# Fitting a nanobody to a strand of mixed chemistry

A protein strand that mixes greasy and acidic side chains poses an awkward problem. A binder has to cover the hydrophobic surface without stranding charged groups or backbone atoms away from water with nothing to bond to. This nanobody faced such a site on a pyridoxamine 5'-phosphate oxidase N-terminal domain-containing protein. Every structure and every verdict on binding here came from prediction, not measurement.

Target sequence: MTKLDDDARKILEGKNFIFLATVNPDGSPQVTPTWVDTDGHYVLINTAVGRVKHRNVKKNPQVALAITEQGNPYKLVMIKGRVIEEVTGHVAEDHIDKMAKKYTGAEKYQNRRPGEKRVLLKIEPHHVSRMR

Starting nanobody: DVQLVESGGGLVQPGGSLRLSCAASGRIDSRYAMGWFRQAPGKEREFIGAIGGFSGRTYYALSEKGRFTISRDNSKNTLYLQMNSLRPEDTAVYYCAASFFRISEEAESWDYWGQGTLVTVSS

Here is the predicted structure of the unmutated complex.
Amino acid sequence: MTKLDDDARKILEGKNFIFLATVNPDGSPQVTPTWVDTDGHYVLINTAVGRVKHRNVKKNPQVALAITEQGNPYKLVMIKGRVIEEVTGHVAEDHIDKMAKKYTGAEKYQNRRPGEKRVLLKIEPHHVSRMR
Amino acid sequence: DVQLVESGGGLVQPGGSLRLSCAASGRIDSRYAMGWFRQAPGKEREFIGAIGGFSGRTYYALSEKGRFTISRDNSKNTLYLQMNSLRPEDTAVYYCAASFFRISEEAESWDYWGQGTLVTVSS
């Protein structure tokens, strides 16, 4: 029943950075800014295999997210959720290219390191809140 | 304890259709991602496609262009591969695989495997 409403979808579809909080193995928090997407149901985050945030969600898939509209820090969405799926391969590689086009205008993501594999994380929202 | 059992393989004429099944048991339930691979003689295992456990979404190899359809019946804990317009190049052993939530084109990323079912496409 927790769905992304139109306002949350609009902010997630925009060129806004989302702050993703994950839980380290010792229970301490980690937060990182990243690009974001949505398919209307899931929050979609693309990262590289082996990054701390990726390793963290494999051990504890609970996450928190905060995103503000660029230029309006009071128009924001906060999400508590769970990573329920990760996808690698061409789906993830195409998706980071889509994100590069969204945020930078480039047709392809240009910061790949040799041997780097992209991973697409699907996050199911469990609680969505806003501040006014 | 954990088993994936493929069935439905056999001999089929070019242009024909065949439906493969993969029955899962043990700890593999509807939360697991399940997928199909195949291996032709002398070749490496090739990803065909998968369905996400939580999402229910299907993913297909880039090379797969609509002849094969993956579906799942959670009440029977069974994955299906519907293969249409079969060609001699589709001759291979077809494998079912499962992973808790990871979907990958890389065979090494999958945790559980069936023993395979042979499909032969020939006159």
């Amino acid at each position: 029943m927790t769905k992304l409403d139109d306002d949350a979808r609009k902010i997630l579809e925009g060129k806004n950075f989302i702050f993703l909080a994950t839980v380290n193995p010792d229970g301490s928090p980690q937060v990182t800014p990243t690009w974001v997407d949505t398919d209307g149901h899931y929050v979609l985050i693309n990262t590289a295999v082996g990054r701390v945030k990726h390793r963290n969600v494999k051990k504890n898939p609970q996450v928190a997210l905060a995103i503000t509209e660029q230029g309006n820090p009071y128009k924001l969405v906060m999400i508590k959720g769970r990573v329920i799926e990760e996808v690698t391969g061409h789906v993830a590689e195409d998706h980071i290219d889509k994100m590069a086009k969204k945020y930078t205008g480039a047709e392809k993501y240009q910061n790949r390191r040799p041997g780097e594999k992209r991973v697409l994380l699907k996050i199911e929202p469990h609680h969505v809140s806003r501040m006014r | 304890d954990v088993q994936l059992v493929e069935s439905g393989g056999g001999l089929v004429q070019p242009g024909g259709s065949l439906r493969l099944s993969c029955a899962a048991s043990g700890r593999i339930d509807s939360r697991y991602a399940m997928g199909w691979f195949r291996q032709a003689p002398g070749k490496e295992r090739e990803f065909i496609g998968a369905i996400g456990g939580f999402s229910g979404r299907t993913y297909y190899a880039l090379s797969e262009k609509g002849r094969f359809t993956i579906s799942r019946d959670n009440s029977k804990n069974t994955l299906y591969l519907q293969m249409n317009s079969l060609r001699p190049e589709d001759t291979a052993v077809y494998y079912c695989a499962a992973s808790f939530f990871r979907i990958s084109e890389e065979a090494e990323s999958w945790d559980y495997w069936g023993q395979g079912t042979l499909v032969t496409v020939s006159s």

Residues are numbered sequentially along each chain, not by an antibody scheme. In the starting model, the nanobody's CDR2 and CDR3 loops met the target strand running from V83 to V87, along with the loop and helix just beyond it.

## Step 1: S55H

Swapping this CDR2 serine for histidine made the nanobody less likely to bind, by the model. S55 had rested against target Y42 and hydrogen-bonded to target E85. The variant could not be placed reliably, so crowding by the larger ring is only a plausible explanation. The serine stayed.

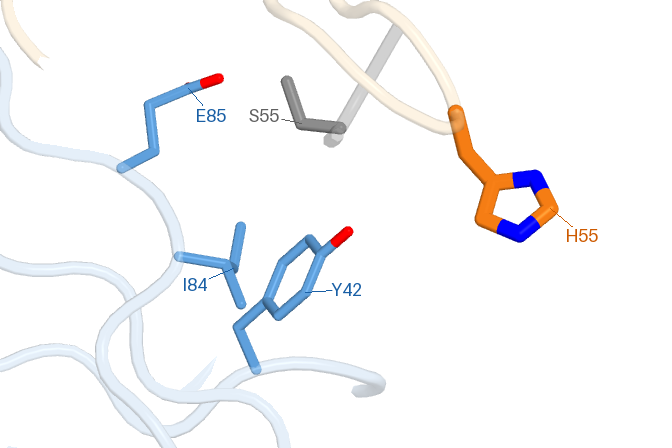
S55H laid onto the earlier design's pose, with the old side chain gray, the new one orange and target Y42, I84 and E85 blue. In every panel, a dashed line is a polar contact in that particular model; the text counts only contacts that most of the models share.

## Step 2: Y59F

Y59F, also in CDR2, lowered the predicted chance of binding and was dropped. The tyrosine had hydrogen-bonded to target E85 and K122 while leaning on E85 and V87. The variant's contacts were uncertain, but phenylalanine lacks only the hydroxyl, which suggests that those bonds mattered.

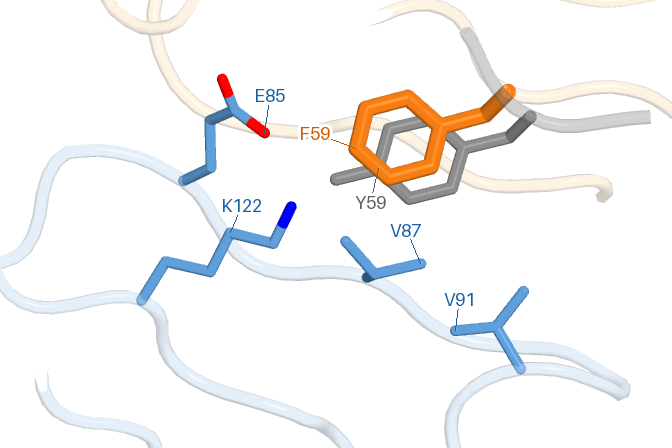
Y59F beside target E85, V87, V91 and K122.

## Step 3: F54W

With F54W in CDR2, the model judged binding less likely, and the starting design stood. The phenylalanine had lain against target I84. Tryptophan is also hydrophobic but may have been too bulky, though there was no dependable pose to confirm it.

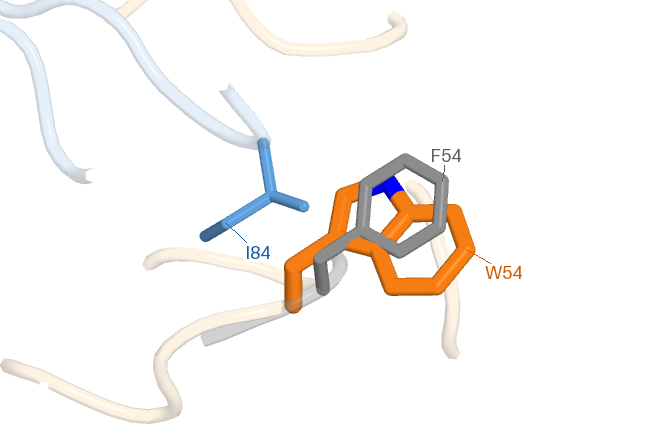
F54W beside target I84.

## Step 4: I103H

The CDR3 swap I103H was predicted to make binding less likely and was set aside. Isoleucine had nestled against target E85 and V87, its backbone hydrogen-bonded to those of E86 and T88. The model found no convincing arrangement for the variant. A polar ring may be a poor substitute for a branched hydrocarbon that favors an extended backbone.

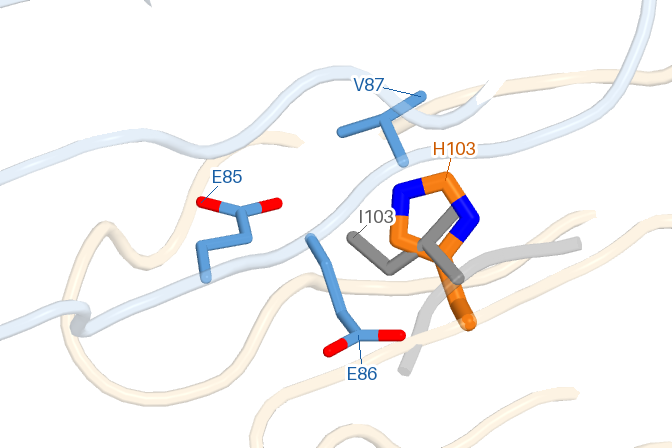
I103H with target E85, E86 and V87.

## Step 5: R102Q

Next door in CDR3, R102Q reduced the modelled likelihood of binding. The arginine had sat near target K58, another positive charge, but also lay against target E86. Losing its attraction to that glutamate may have outweighed any relief from repulsion, although the variant's placement was unresolved. The arginine was retained.

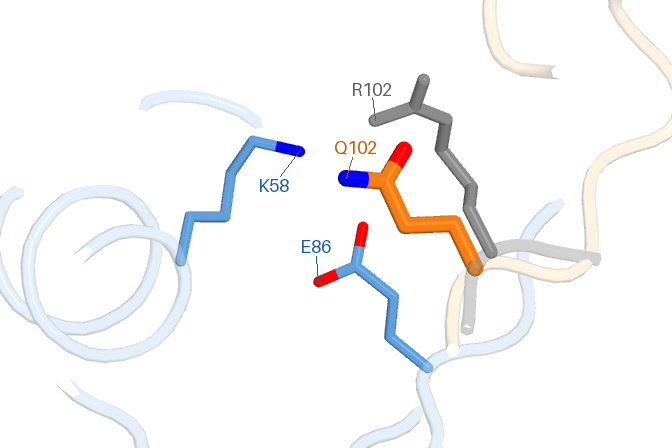
R102Q with target K58 and E86.

## Step 6: S55Y

S55Y left the nanobody less likely to bind in the model, so the start remained the best design so far. No trustworthy pose showed what became of serine's contacts with target Y42 and E85. Since tyrosine and histidine can both form hydrogen bonds, size was probably their shared problem.

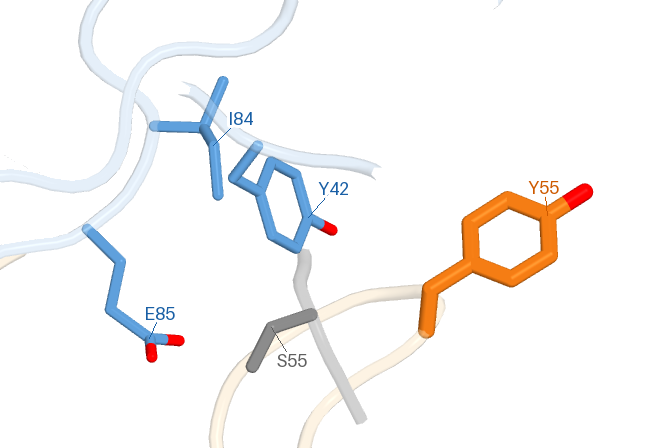
S55Y laid onto the earlier design's pose, near target Y42, I84 and E85.

## Step 7: F101L

F101L, in CDR3, made binding more likely by the model and was carried forward. Phenylalanine had touched target I84, E85 and E86. Leucine kept the I84 contact and the backbone hydrogen bond to E86, but no longer pressed against the glutamates. It may have covered the hydrophobic spot while leaving the acids better exposed to water.

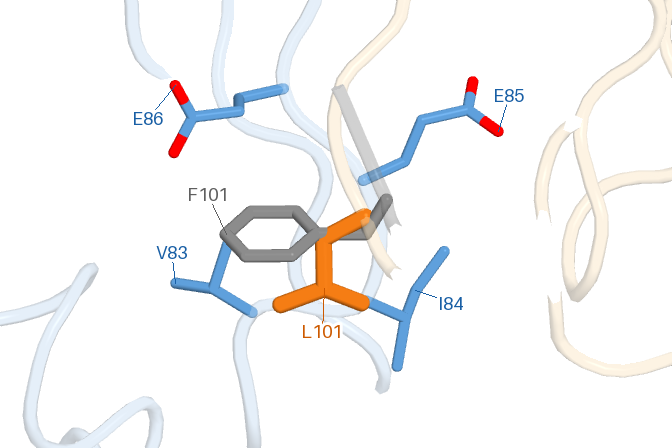
F101L along target V83, I84, E85 and E86.

## Step 8: S109D

The predicted chance of binding was about the same after S109D. Neither serine nor aspartate made lasting contact with the target from this CDR3 position, which probably explains why the added charge mattered little. The swap was not kept.

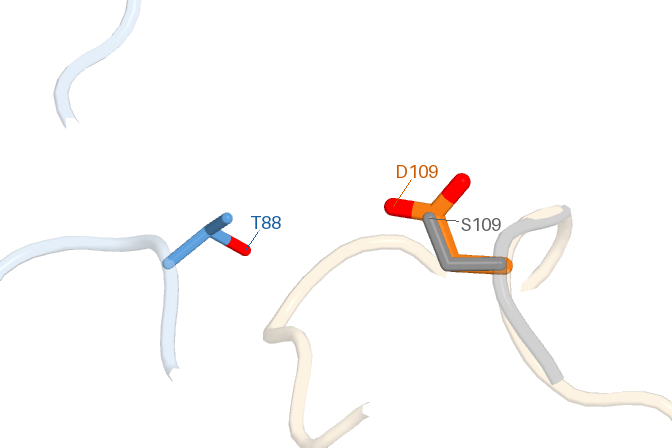
S109D with target T88.

## Step 9: F54I

The model rated F54I more likely to bind, and it joined F101L in the best design so far. Old and new side chains both sat against target I84, so the contacts alone did not explain the gain. Taken with the tryptophan result, it suggests that a compact aliphatic group fitted better than a broad ring.

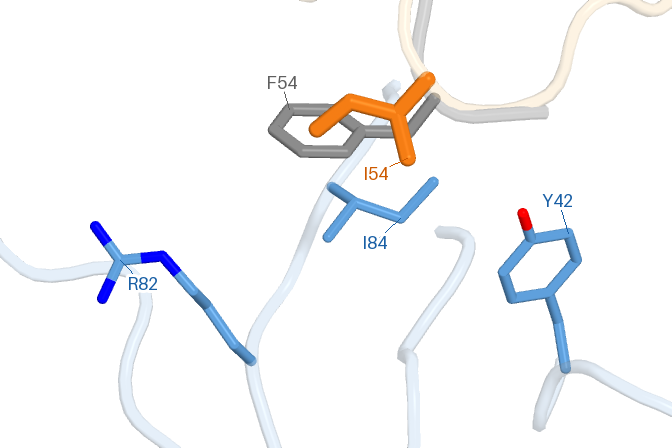
F54I with target Y42, R82 and I84.

## Step 10: R57S

R57S in CDR2 raised the predicted likelihood of binding and was adopted. The arginine had formed a salt bridge with target D39 in the starting model, but by now it showed only an uncomfortable closeness to the positive target K122. Serine hydrogen-bonded to that lysine instead. Trading repulsion for a bond apparently outweighed the loss of a salt bridge elsewhere, between nanobody E106 and target K117.

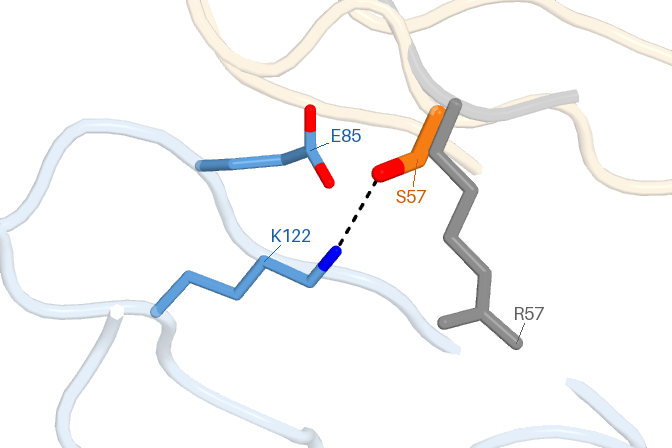
R57S beside target E85 and K122.

## Step 11: Y59H

Binding became less likely, by the model, with Y59H, and tyrosine kept its place. Histidine preserved the hydrogen bond to target E85 and the contact with V87. It lost the bond to target K122 and the packing against E85 and V91, perhaps because the shorter side chain could not span them all.

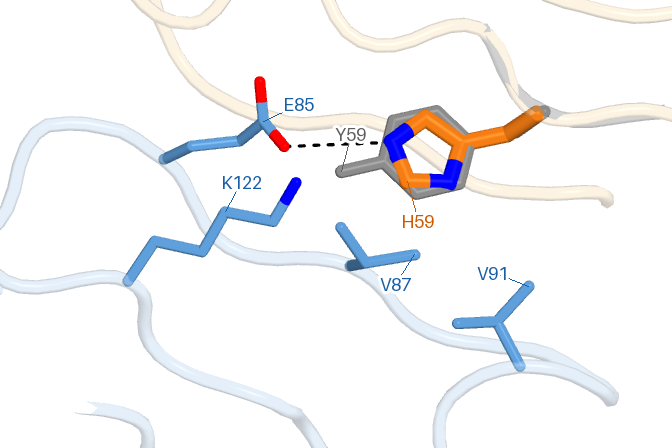
Y59H among target E85, V87, V91 and K122.

## Step 12: S109D

Tried again on the updated design, S109D left the modelled prospects of binding essentially unchanged. The position still had no consistent partner on the target with either side chain, and serine remained.

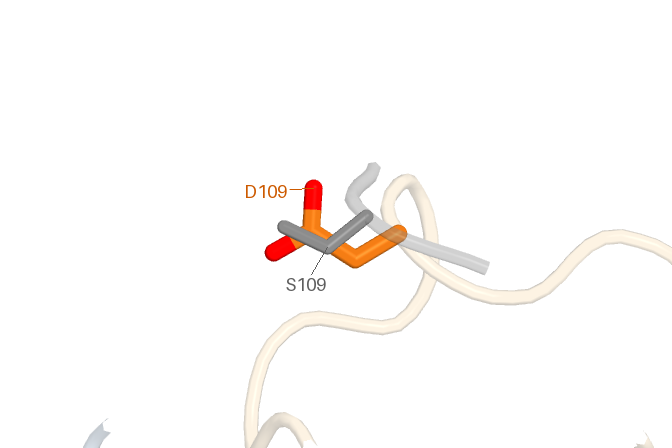
S109D, with no target residue close enough to be drawn.

## Step 13: E105H

E105H in CDR3 gave a design that the model considered less likely to bind, and it was discarded. Glutamate had hydrogen-bonded to both the backbone and side chain of target H90. Histidine kept a contact with target G89 but lost those bonds, while nanobody E106 regained its salt bridge to target K117. Target H90 lies at the start of a helix, where exposed backbone NH groups probably suit a carboxylate better.

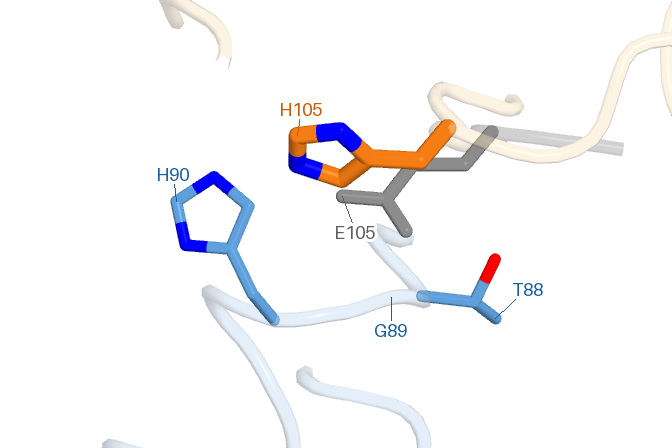
E105H near target T88, G89 and H90.

## Step 14: L101F

Restoring phenylalanine with L101F lowered the computed chance of binding, so leucine stayed. The ring again spread across target I84, E85 and E86, with the backbone bond intact. This agreed with step 7: touching more of the strand was no advantage, possibly because the extra surface was acidic.

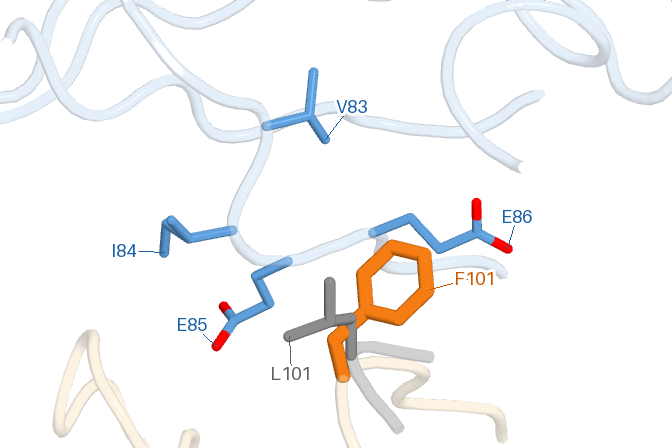
L101F along target V83, I84, E85 and E86.

## Step 15: Y59S

Y59S made the nanobody far less likely to bind, according to the model, and was rejected. Tyrosine had linked target E85 and K122 while covering V87 and V91, whereas serine held no persistent contact. Its hydroxyl presumably sat too close to the backbone to reach. The salt bridge from nanobody E106 to target K117 returned but did not compensate.

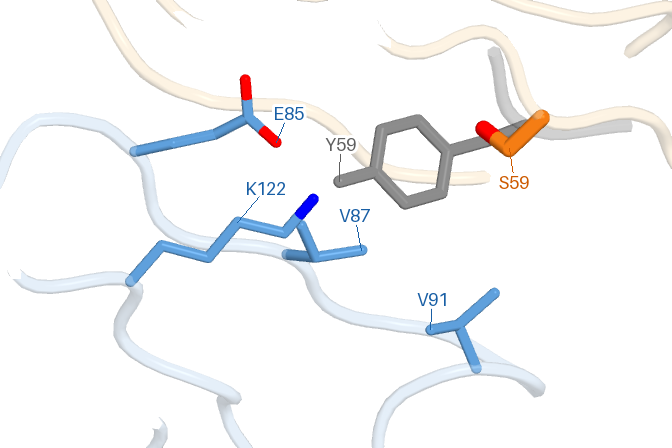
Y59S with target E85, V87, V91 and K122.

## The resulting design

The best design overall emerged from step 10 and carried F54I, R57S and F101L. By the model, it was far more likely to bind than the start, though its predicted interface was only moderately confident.

Final nanobody: DVQLVESGGGLVQPGGSLRLSCAASGRIDSRYAMGWFRQAPGKEREFIGAIGGISGSTYYALSEKGRFTISRDNSKNTLYLQMNSLRPEDTAVYYCAASFLRISEEAESWDYWGQGTLVTVSS

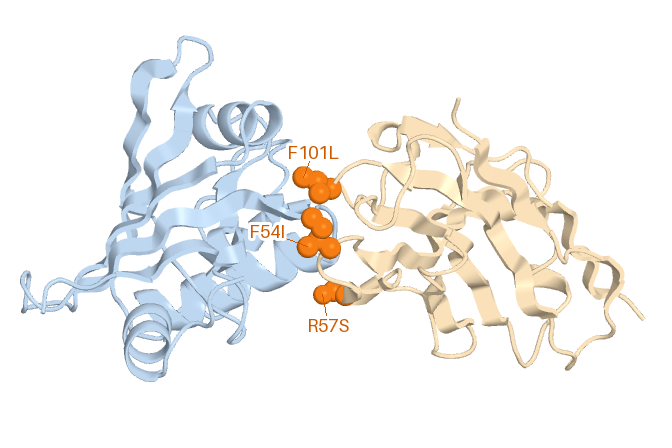
The whole final complex, with the target pale blue, the nanobody pale orange and the side chains that differ from the start as orange spheres.

## What this target wants

The predictions favored compact hydrophobic side chains along the strand: nanobody I54 and L101 against target I84, and nanobody I103 against target V87. Backbone hydrogen bonds from nanobody positions 101 and 103 paired CDR3 with that stretch.

Around it, they favored polar groups of suitable reach. Nanobody Y59 bridged target E85 and K122 and outperformed every replacement tried, while small serines at 55 and 57 bonded to E85 and K122 respectively. Glutamate was preferred at nanobody position 105, facing target H90.

The swaps to avoid, by these predictions, put rings at nanobody positions 54, 55, 101 or 103, or trimmed the tyrosine at 59. Like charges needed judging in context: replacing arginine at 57 helped when a hydrogen bond took its place, but the model preferred to keep arginine at 102, where it also lay against target E86.